Nanobody design against a T9SS type A sorting domain-containing protein from Chitinophaga

The target is a T9SS type A sorting domain-containing protein from Chitinophaga, possibly one domain of it: MNFQIQGNNEKGYELIVYNFLGKKMDHLKNLNSKNELILDNYYPGIYIFQLRDKVTGGLIESGKFNVVK
The binder is a nanobody, numbered, like the target, sequentially along the chain shown; its starting sequence was: QVKLEESGGGLVQAGGSLRLSCAASGSTFSTLTIGWFRQAPGKEREFVADIDWRDGDTYYADSVKGRFTIYRDNYKNTVYLQMNSLKPEDTAVYYCNAENIITFEKYWGQGTQVTVSS

Predicted structure:
Amino acid sequence: MNFQIQGNNEKGYELIVYNFLGKKMDHLKNLNSKNELILDNYYPGIYIFQLRDKVTGGLIESGKFNVVK
Amino acid sequence: QVKLEESGGGLVQAGGSLRLSCAASGSTFSTLTIGWFRQAPGKEREFVADIDWRDGDTYYADSVKGRFTIYRDNYKNTVYLQMNSLKPEDTAVYYCNAENIITFEKYWGQGTQVTVSS
């Protein structure tokens, strides 16, 4: 899965992905303007993402996405 | 519903240590992130640290890394914040916060005052 960070400061952010049970699936610590999330080990279903500021630790954005196979 | 009760705040000299506790009660915790925010007078509330209940993973603001440690006790349903090497700028009201990762629902405690004298 490819995704882009809107705004300007992708270098200052990290992405965390959880499954719908709250288990951490991935943690992308180094983001660019274009990013790829590898879904090979994901079951179909709903997942949660969190975008966090690396310095403050603050939550910038969260949301859901669906994996379909 | 999740209820949060903080304790352990107080007055301490610079360089000292203090441990905050956040006792959680209510629903299943496995989808919660529980942690701490703080707010000094005249400033915006800021993130301090949190821990994912399921996996035990922790996150810290850079301003507290190396000095503060967050951890949990599954038997007591309690999250602790060990604060070492305290500085006057750590003076604030510390709030326990929980967020359900799935629903995005947020819960707040009442706050506990931490005062660091020089």

The structures and the verdicts below all come from computation; nobody has measured binding for any of these designs.

The first mutant, F104M, was made in the starting design, which served as the first template (the best design so far). Phe104, in CDR3, packed against the target's Ile48, Ser62, Gly63 and Lys64. The mutant ranked far lower than the template, which stayed in place. Met104 could not be placed with confidence. Methionine is nonpolar too but lacks an aromatic ring, so the loss probably reflects a need for that flat, rigid surface.

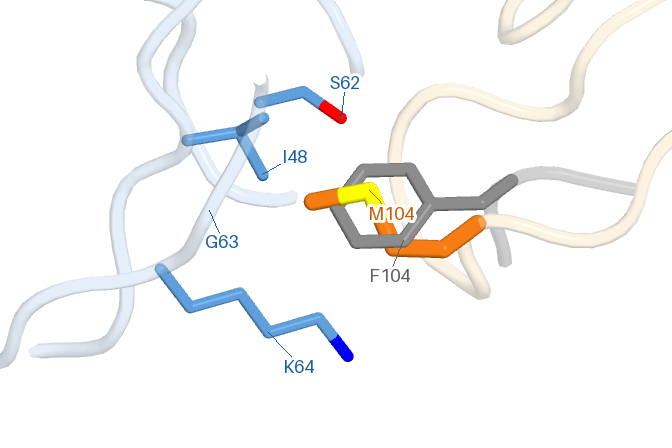
F104M in close-up, with the old side chain in gray, the new one in orange and target residues Ile48, Ser62, Gly63 and Lys64 in blue. The close-ups each come from a single predicted structure, whose polar contacts are dashed; the description keeps to bonds found in a majority of the models.

The next mutant joined R54G + K106Y. Arg54, in CDR2, lay against the target's Gly22 and Lys23, while Lys106, in CDR3, had no lasting contact with the target. The pair was a much poorer predicted binder, and the template was kept. Neither new residue had a reliable modelled position. Glycine has no side chain to replace arginine's contacts, which may have contributed, but the two changes were not separated.

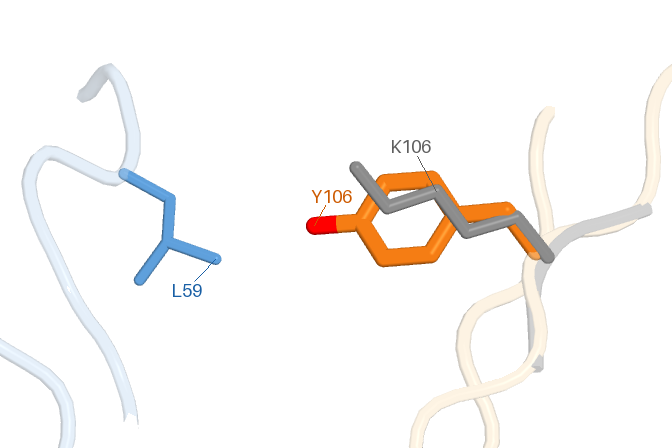
Close-up of K106Y, laid onto the earlier design's pose, with target residue Leu59 drawn.

E99L changed a CDR3 residue at the margin of the interface, where Glu99 made only slight contact with the target's Leu59. The change is expected to hurt, and the template did not move. Leu99 had no dependable position in the model. A leucine near Leu59 might look like a natural match, yet the contacts do not explain why it ranked lower.

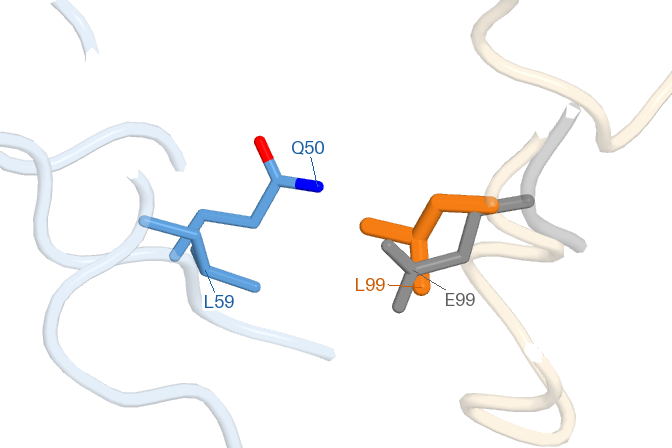
Close-up of E99L, with target residues Gln50 and Leu59 drawn.

S30G + D57E touched two loops. Ser30, in CDR1, grazed the target's Leu21; Asp57, in CDR2, formed a salt bridge with Lys24. Together the changes were predicted to be harmful, so the template carried on as before. The modelled positions of both new residues were uncertain. Glutamate keeps the negative charge but is longer than aspartate, so length may matter here, though the glycine could equally be to blame.

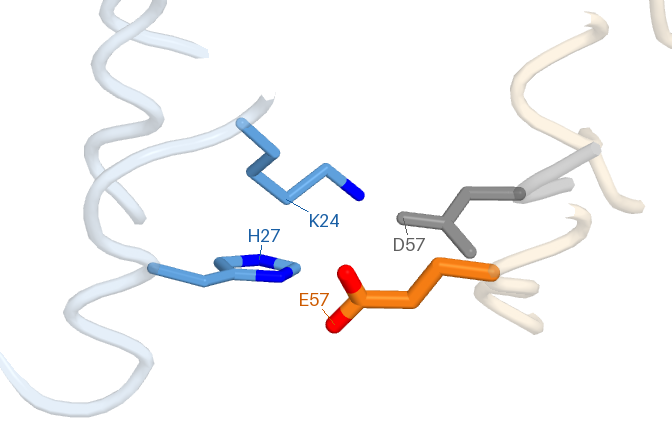
Close-up of D57E, with target residues Lys24 and His27 drawn.

In R54E + I101F, Arg54 again started out against the target's Gly22 and Lys23, and CDR3's Ile101 packed on Tyr18 and Ile48. This mutant was predicted to destabilize the complex strongly, and it was dropped. Neither Glu54 nor Phe101 settled into a trustworthy position. The bulkier phenylalanine may have been hard to fit, but the charge reversal at position 54 came with it, so the cause stays open.

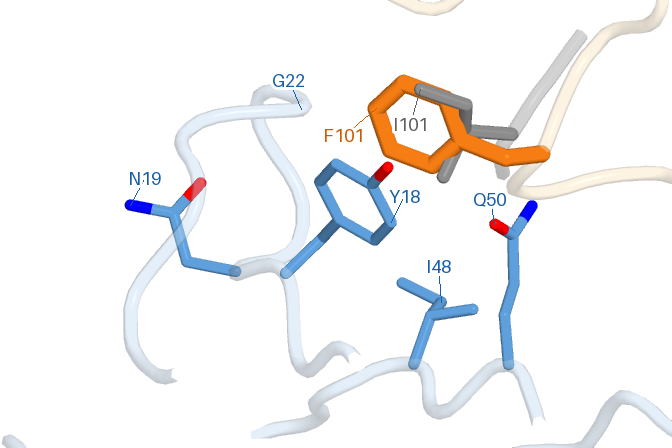
Close-up of I101F, laid onto the earlier design's pose, with target residues Tyr18, Asn19, Gly22, Ile48 and Gln50 drawn.

D52E + Y59F paired two CDR2 changes. Asp52 hydrogen-bonded to the target's Tyr18 and packed on it; Tyr59 packed on Ile16 and Arg52 and hydrogen-bonded to Lys24. The mutant was a better predicted binder and became the new template. Glu52 kept its contacts with Tyr18 and added a salt bridge to Lys24, while Phe59 gave up the hydrogen bond but packed on His27 as well as Ile16 and Arg52. The longer acid probably reached the lysine more easily, though this mutant alone could not divide the credit.

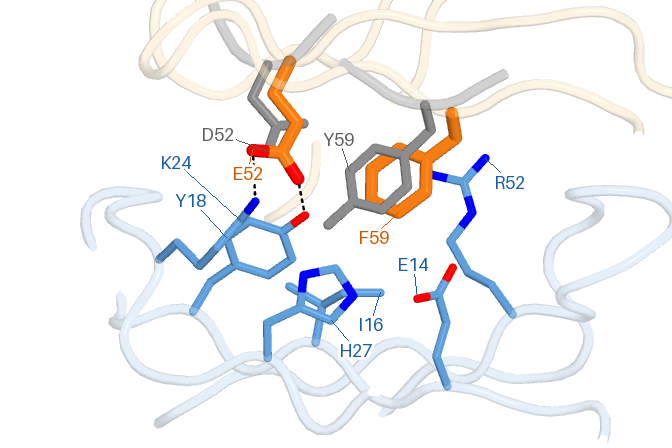
Close-up of D52E and Y59F, with target residues Glu14, Ile16, Tyr18, Lys24, His27 and Arg52 drawn.

R54D + I101L was built on that template, in which Arg54 packed on the target's Lys23 and Ile101 on Tyr18. It ranked lower, and the template stayed. Asp54 had no lasting contact with the target, whereas Leu101 still packed on Tyr18. Nearby, the binder's Asp55 gained a salt bridge with Lys24, which evidently did not make up the difference. The lost contact at position 54 is a plausible cause, but not an isolated one.

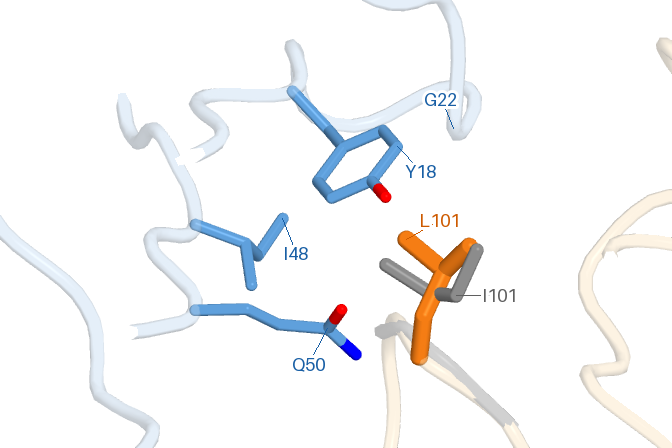
Close-up of I101L, with target residues Tyr18, Gly22, Ile48 and Gln50 drawn.

D55I changed a CDR2 residue that, in this template, only brushed the target's Lys24. The mutant was a far poorer predicted binder and was not carried forward. Ile55 did pack on Lys24, and the side chain of Arg54 gained a hydrogen bond to the backbone of Leu21. Against that, Glu52 lost its salt bridge with Lys24 and Phe59 its contact with His27. Replacing an acid with a greasy side chain beside a lysine probably cost favorable charge.

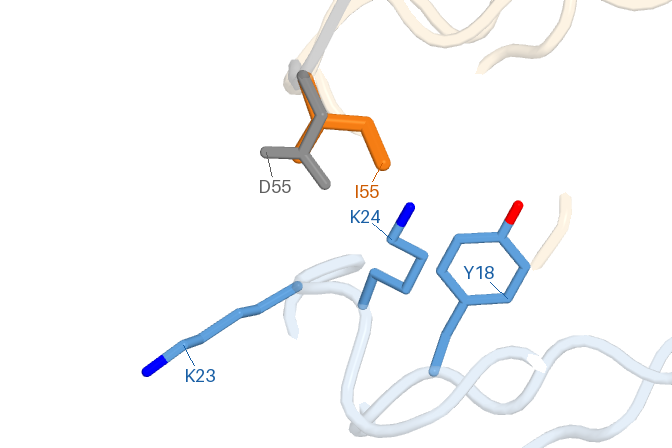
Close-up of D55I, with target residues Tyr18, Lys23 and Lys24 drawn.

D55R + F59K placed two positive charges in CDR2. Asp55 had its light contact with the target's Lys24, and Phe59 packed on Ile16, His27 and Arg52. The mutant fell far below the template, which was retained. Neither new side chain could be placed reliably. Added positive charge near Lys24 and Arg52 would be expected to repel, which fits the result without showing which change did more harm.

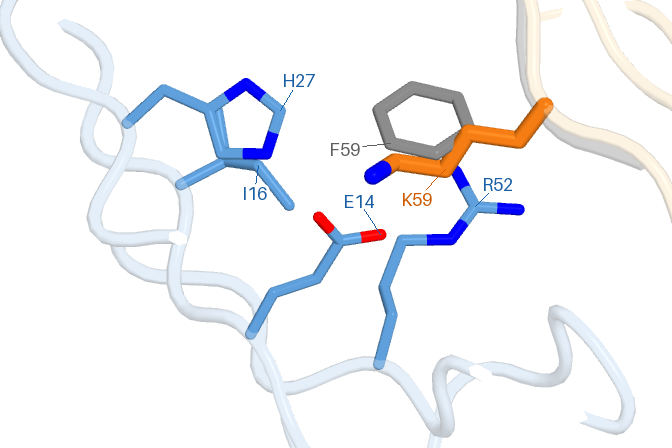
Close-up of F59K, laid onto the earlier design's pose, with target residues Glu14, Ile16, His27 and Arg52 drawn.

D50E + F59W kept the character of both CDR2 residues while enlarging them. Asp50 formed a salt bridge with the target's Arg52, and Phe59 packed on Ile16, His27 and Arg52. The pair was predicted to be harmful, and the template held. Glu50 preserved the salt bridge; Trp59 packed on Ile16 and Arg52 and hydrogen-bonded to Glu14, but no longer packed on His27. Arg54 gained contacts with Leu21 and Gly22, while Ala61 lost its packing on Thr56. Extra bulk may have fitted poorly, but the contacts give no clear answer.

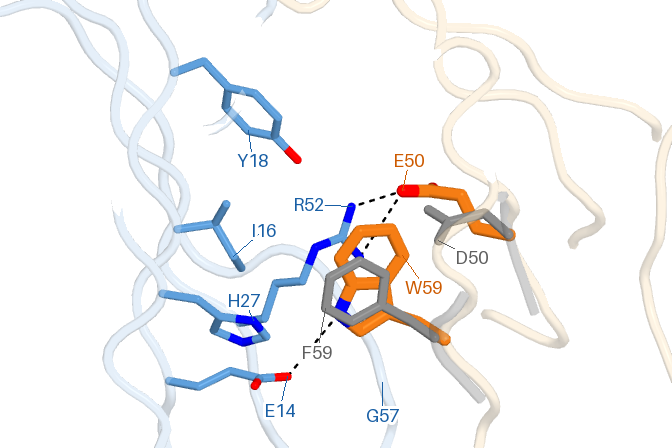
Close-up of D50E and F59W, with target residues Glu14, Ile16, Tyr18, His27, Arg52 and Gly57 drawn.

I102V trimmed a CDR3 residue that packed on the target's Phe20 and made a hydrogen bond through its own backbone to Lys64. The change was predicted to stabilize the complex, and the mutant became the template. Val102 kept both contacts and also packed on Ile48. Valine is slightly smaller but just as nonpolar, so it may simply have fitted better.

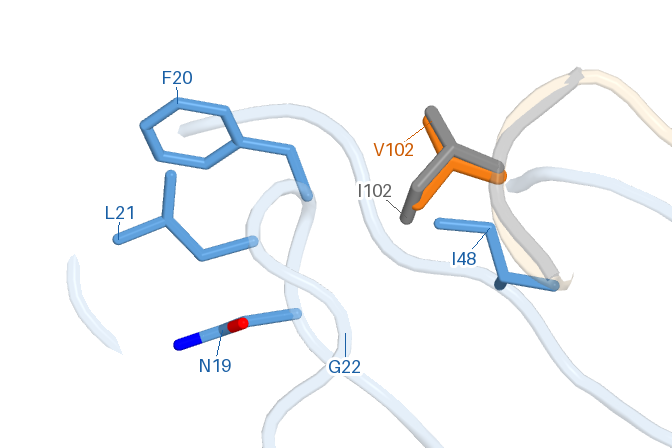
Close-up of I102V, with target residues Asn19, Phe20, Leu21, Gly22 and Ile48 drawn.

D50A tested the CDR2 acid by itself. Asp50 was still in its salt bridge with the target's Arg52. The mutant ranked lower, leaving the template unchanged. Ala50 made no lasting contact with the target. Alanine carries no charge, so the missing partner for Arg52 is the likely reason.

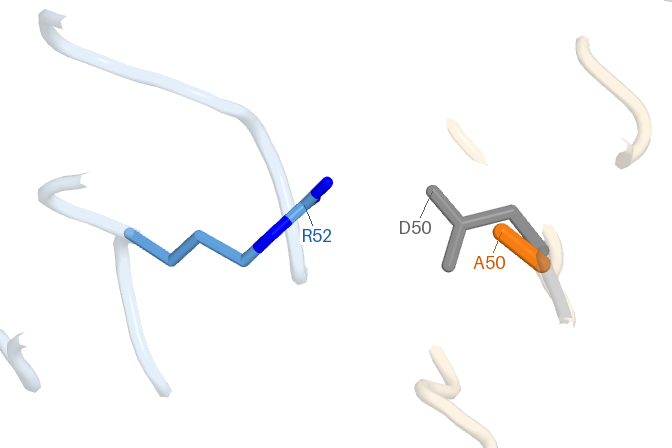
Close-up of D50A, with target residue Arg52 drawn.

T31N altered CDR1, where Thr31 lightly touched the target's Leu21 and Gly22. The change is expected to help, and the mutant became the template. Asn31 itself touched the same two residues just as lightly. The new contacts arose elsewhere: Arg54's side chain hydrogen-bonded to the backbone of Leu21, and Asp62, in the framework, formed a salt bridge with Lys11. How the change at position 31 would bring these about is not clear from the contacts.

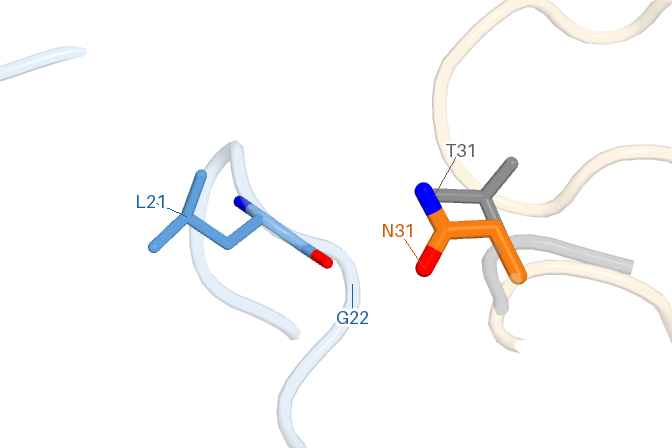
Close-up of T31N, with target residues Leu21 and Gly22 drawn.

D57G returned to the CDR2 aspartate that held a salt bridge with the target's Lys24, this time as a single change. It was predicted to destabilize the complex badly, and the template was kept. Gly57 had no confident modelled position. Having no side chain, glycine cannot supply the charge that paired with the lysine, which probably explains the drop.

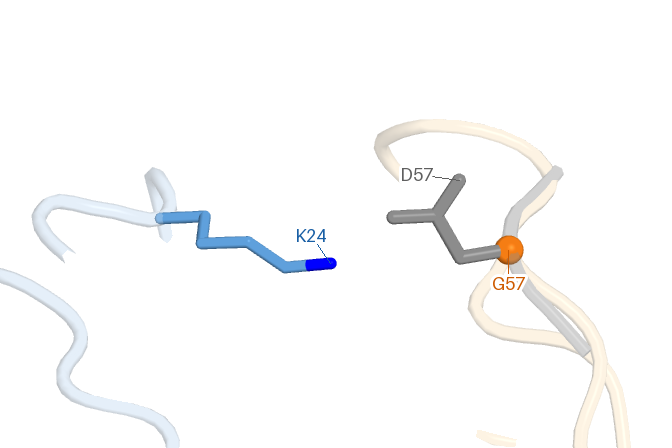
Close-up of D57G, laid onto the earlier design's pose, with target residue Lys24 drawn.

E52D reversed one earlier change on its own. Glu52 hydrogen-bonded to the target's Tyr18, packed on it, and formed a salt bridge with Lys24. The mutant was a much poorer predicted binder, so glutamate stayed in the template. Asp52 made only faint contact with Tyr18 and Lys24. Since the charge was unchanged, the shorter side chain is the likely problem.

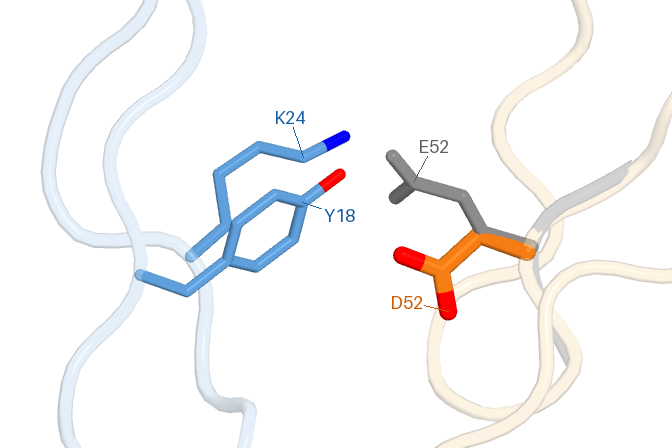
Close-up of E52D, with target residues Tyr18 and Lys24 drawn.

D50I + D55G removed two acids from CDR2: Asp50, in its salt bridge with the target's Arg52, and Asp55, lightly touching Lys24. The mutant ranked far lower and was set aside. Neither new residue was placed with confidence. Losing two negative charges opposite a basic patch would be expected to hurt, though their shares cannot be told apart.

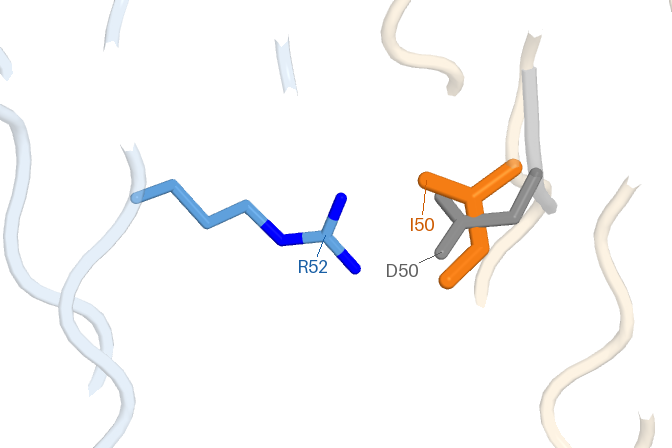
Close-up of D50I, laid onto the earlier design's pose, with target residue Arg52 drawn.

D50N kept nearly the size of Asp50 but removed the charge that paired with the target's Arg52. It was predicted to be very harmful, and the template remained. Asn50 only grazed Arg52, and the Asp62 salt bridge with Lys11 disappeared too. Polarity without charge was apparently not enough.

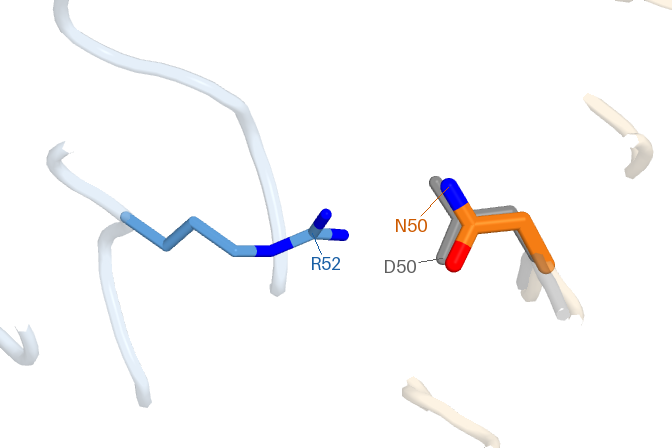
Close-up of D50N, with target residue Arg52 drawn.

The best design therefore carried D52E, Y59F, I102V and T31N. It ranked far above the starting design, with moderate confidence in its modelled interface: QVKLEESGGGLVQAGGSLRLSCAASGSTFSNLTIGWFRQAPGKEREFVADIEWRDGDTFYADSVKGRFTIYRDNYKNTVYLQMNSLKPEDTAVYYCNAENIVTFEKYWGQGTQVTVSS

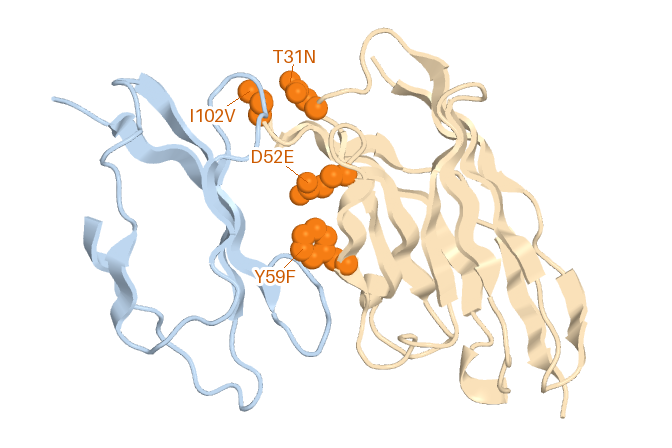
The whole final complex, with the target in pale blue, the binder in pale orange and the side chains that differ from the start as orange spheres.

For this target, the predictions favor a CDR2 rich in acids facing its basic residues. Position 50 wants aspartate for Arg52: alanine and asparagine each ranked lower alone, and glutamate and isoleucine failed only in company. Position 52 wants glutamate, long enough to engage both Tyr18 and Lys24. Position 57 favors aspartate for Lys24; glycine was much worse, and glutamate is doubtful because it was tried only with another change. At position 55, an acid is preferred to isoleucine, even though its own contact is slight.

Phenylalanine at position 59 suits the surface formed by Ile16, His27 and Arg52, but its benefit over tyrosine was never isolated, nor was the harm from lysine or tryptophan. In CDR3, position 104 favors phenylalanine over methionine, and position 102 a compact nonpolar valine. Keeping Ile101 and Arg54 is the cautious choice, since their replacements were tested only in combinations, all of which ranked lower. Asparagine at position 31 is favored without a clear contact to explain it, and leucine at position 99 is best avoided. Above all, the predictions advise against removing negative charge from CDR2 or adding positive charge there.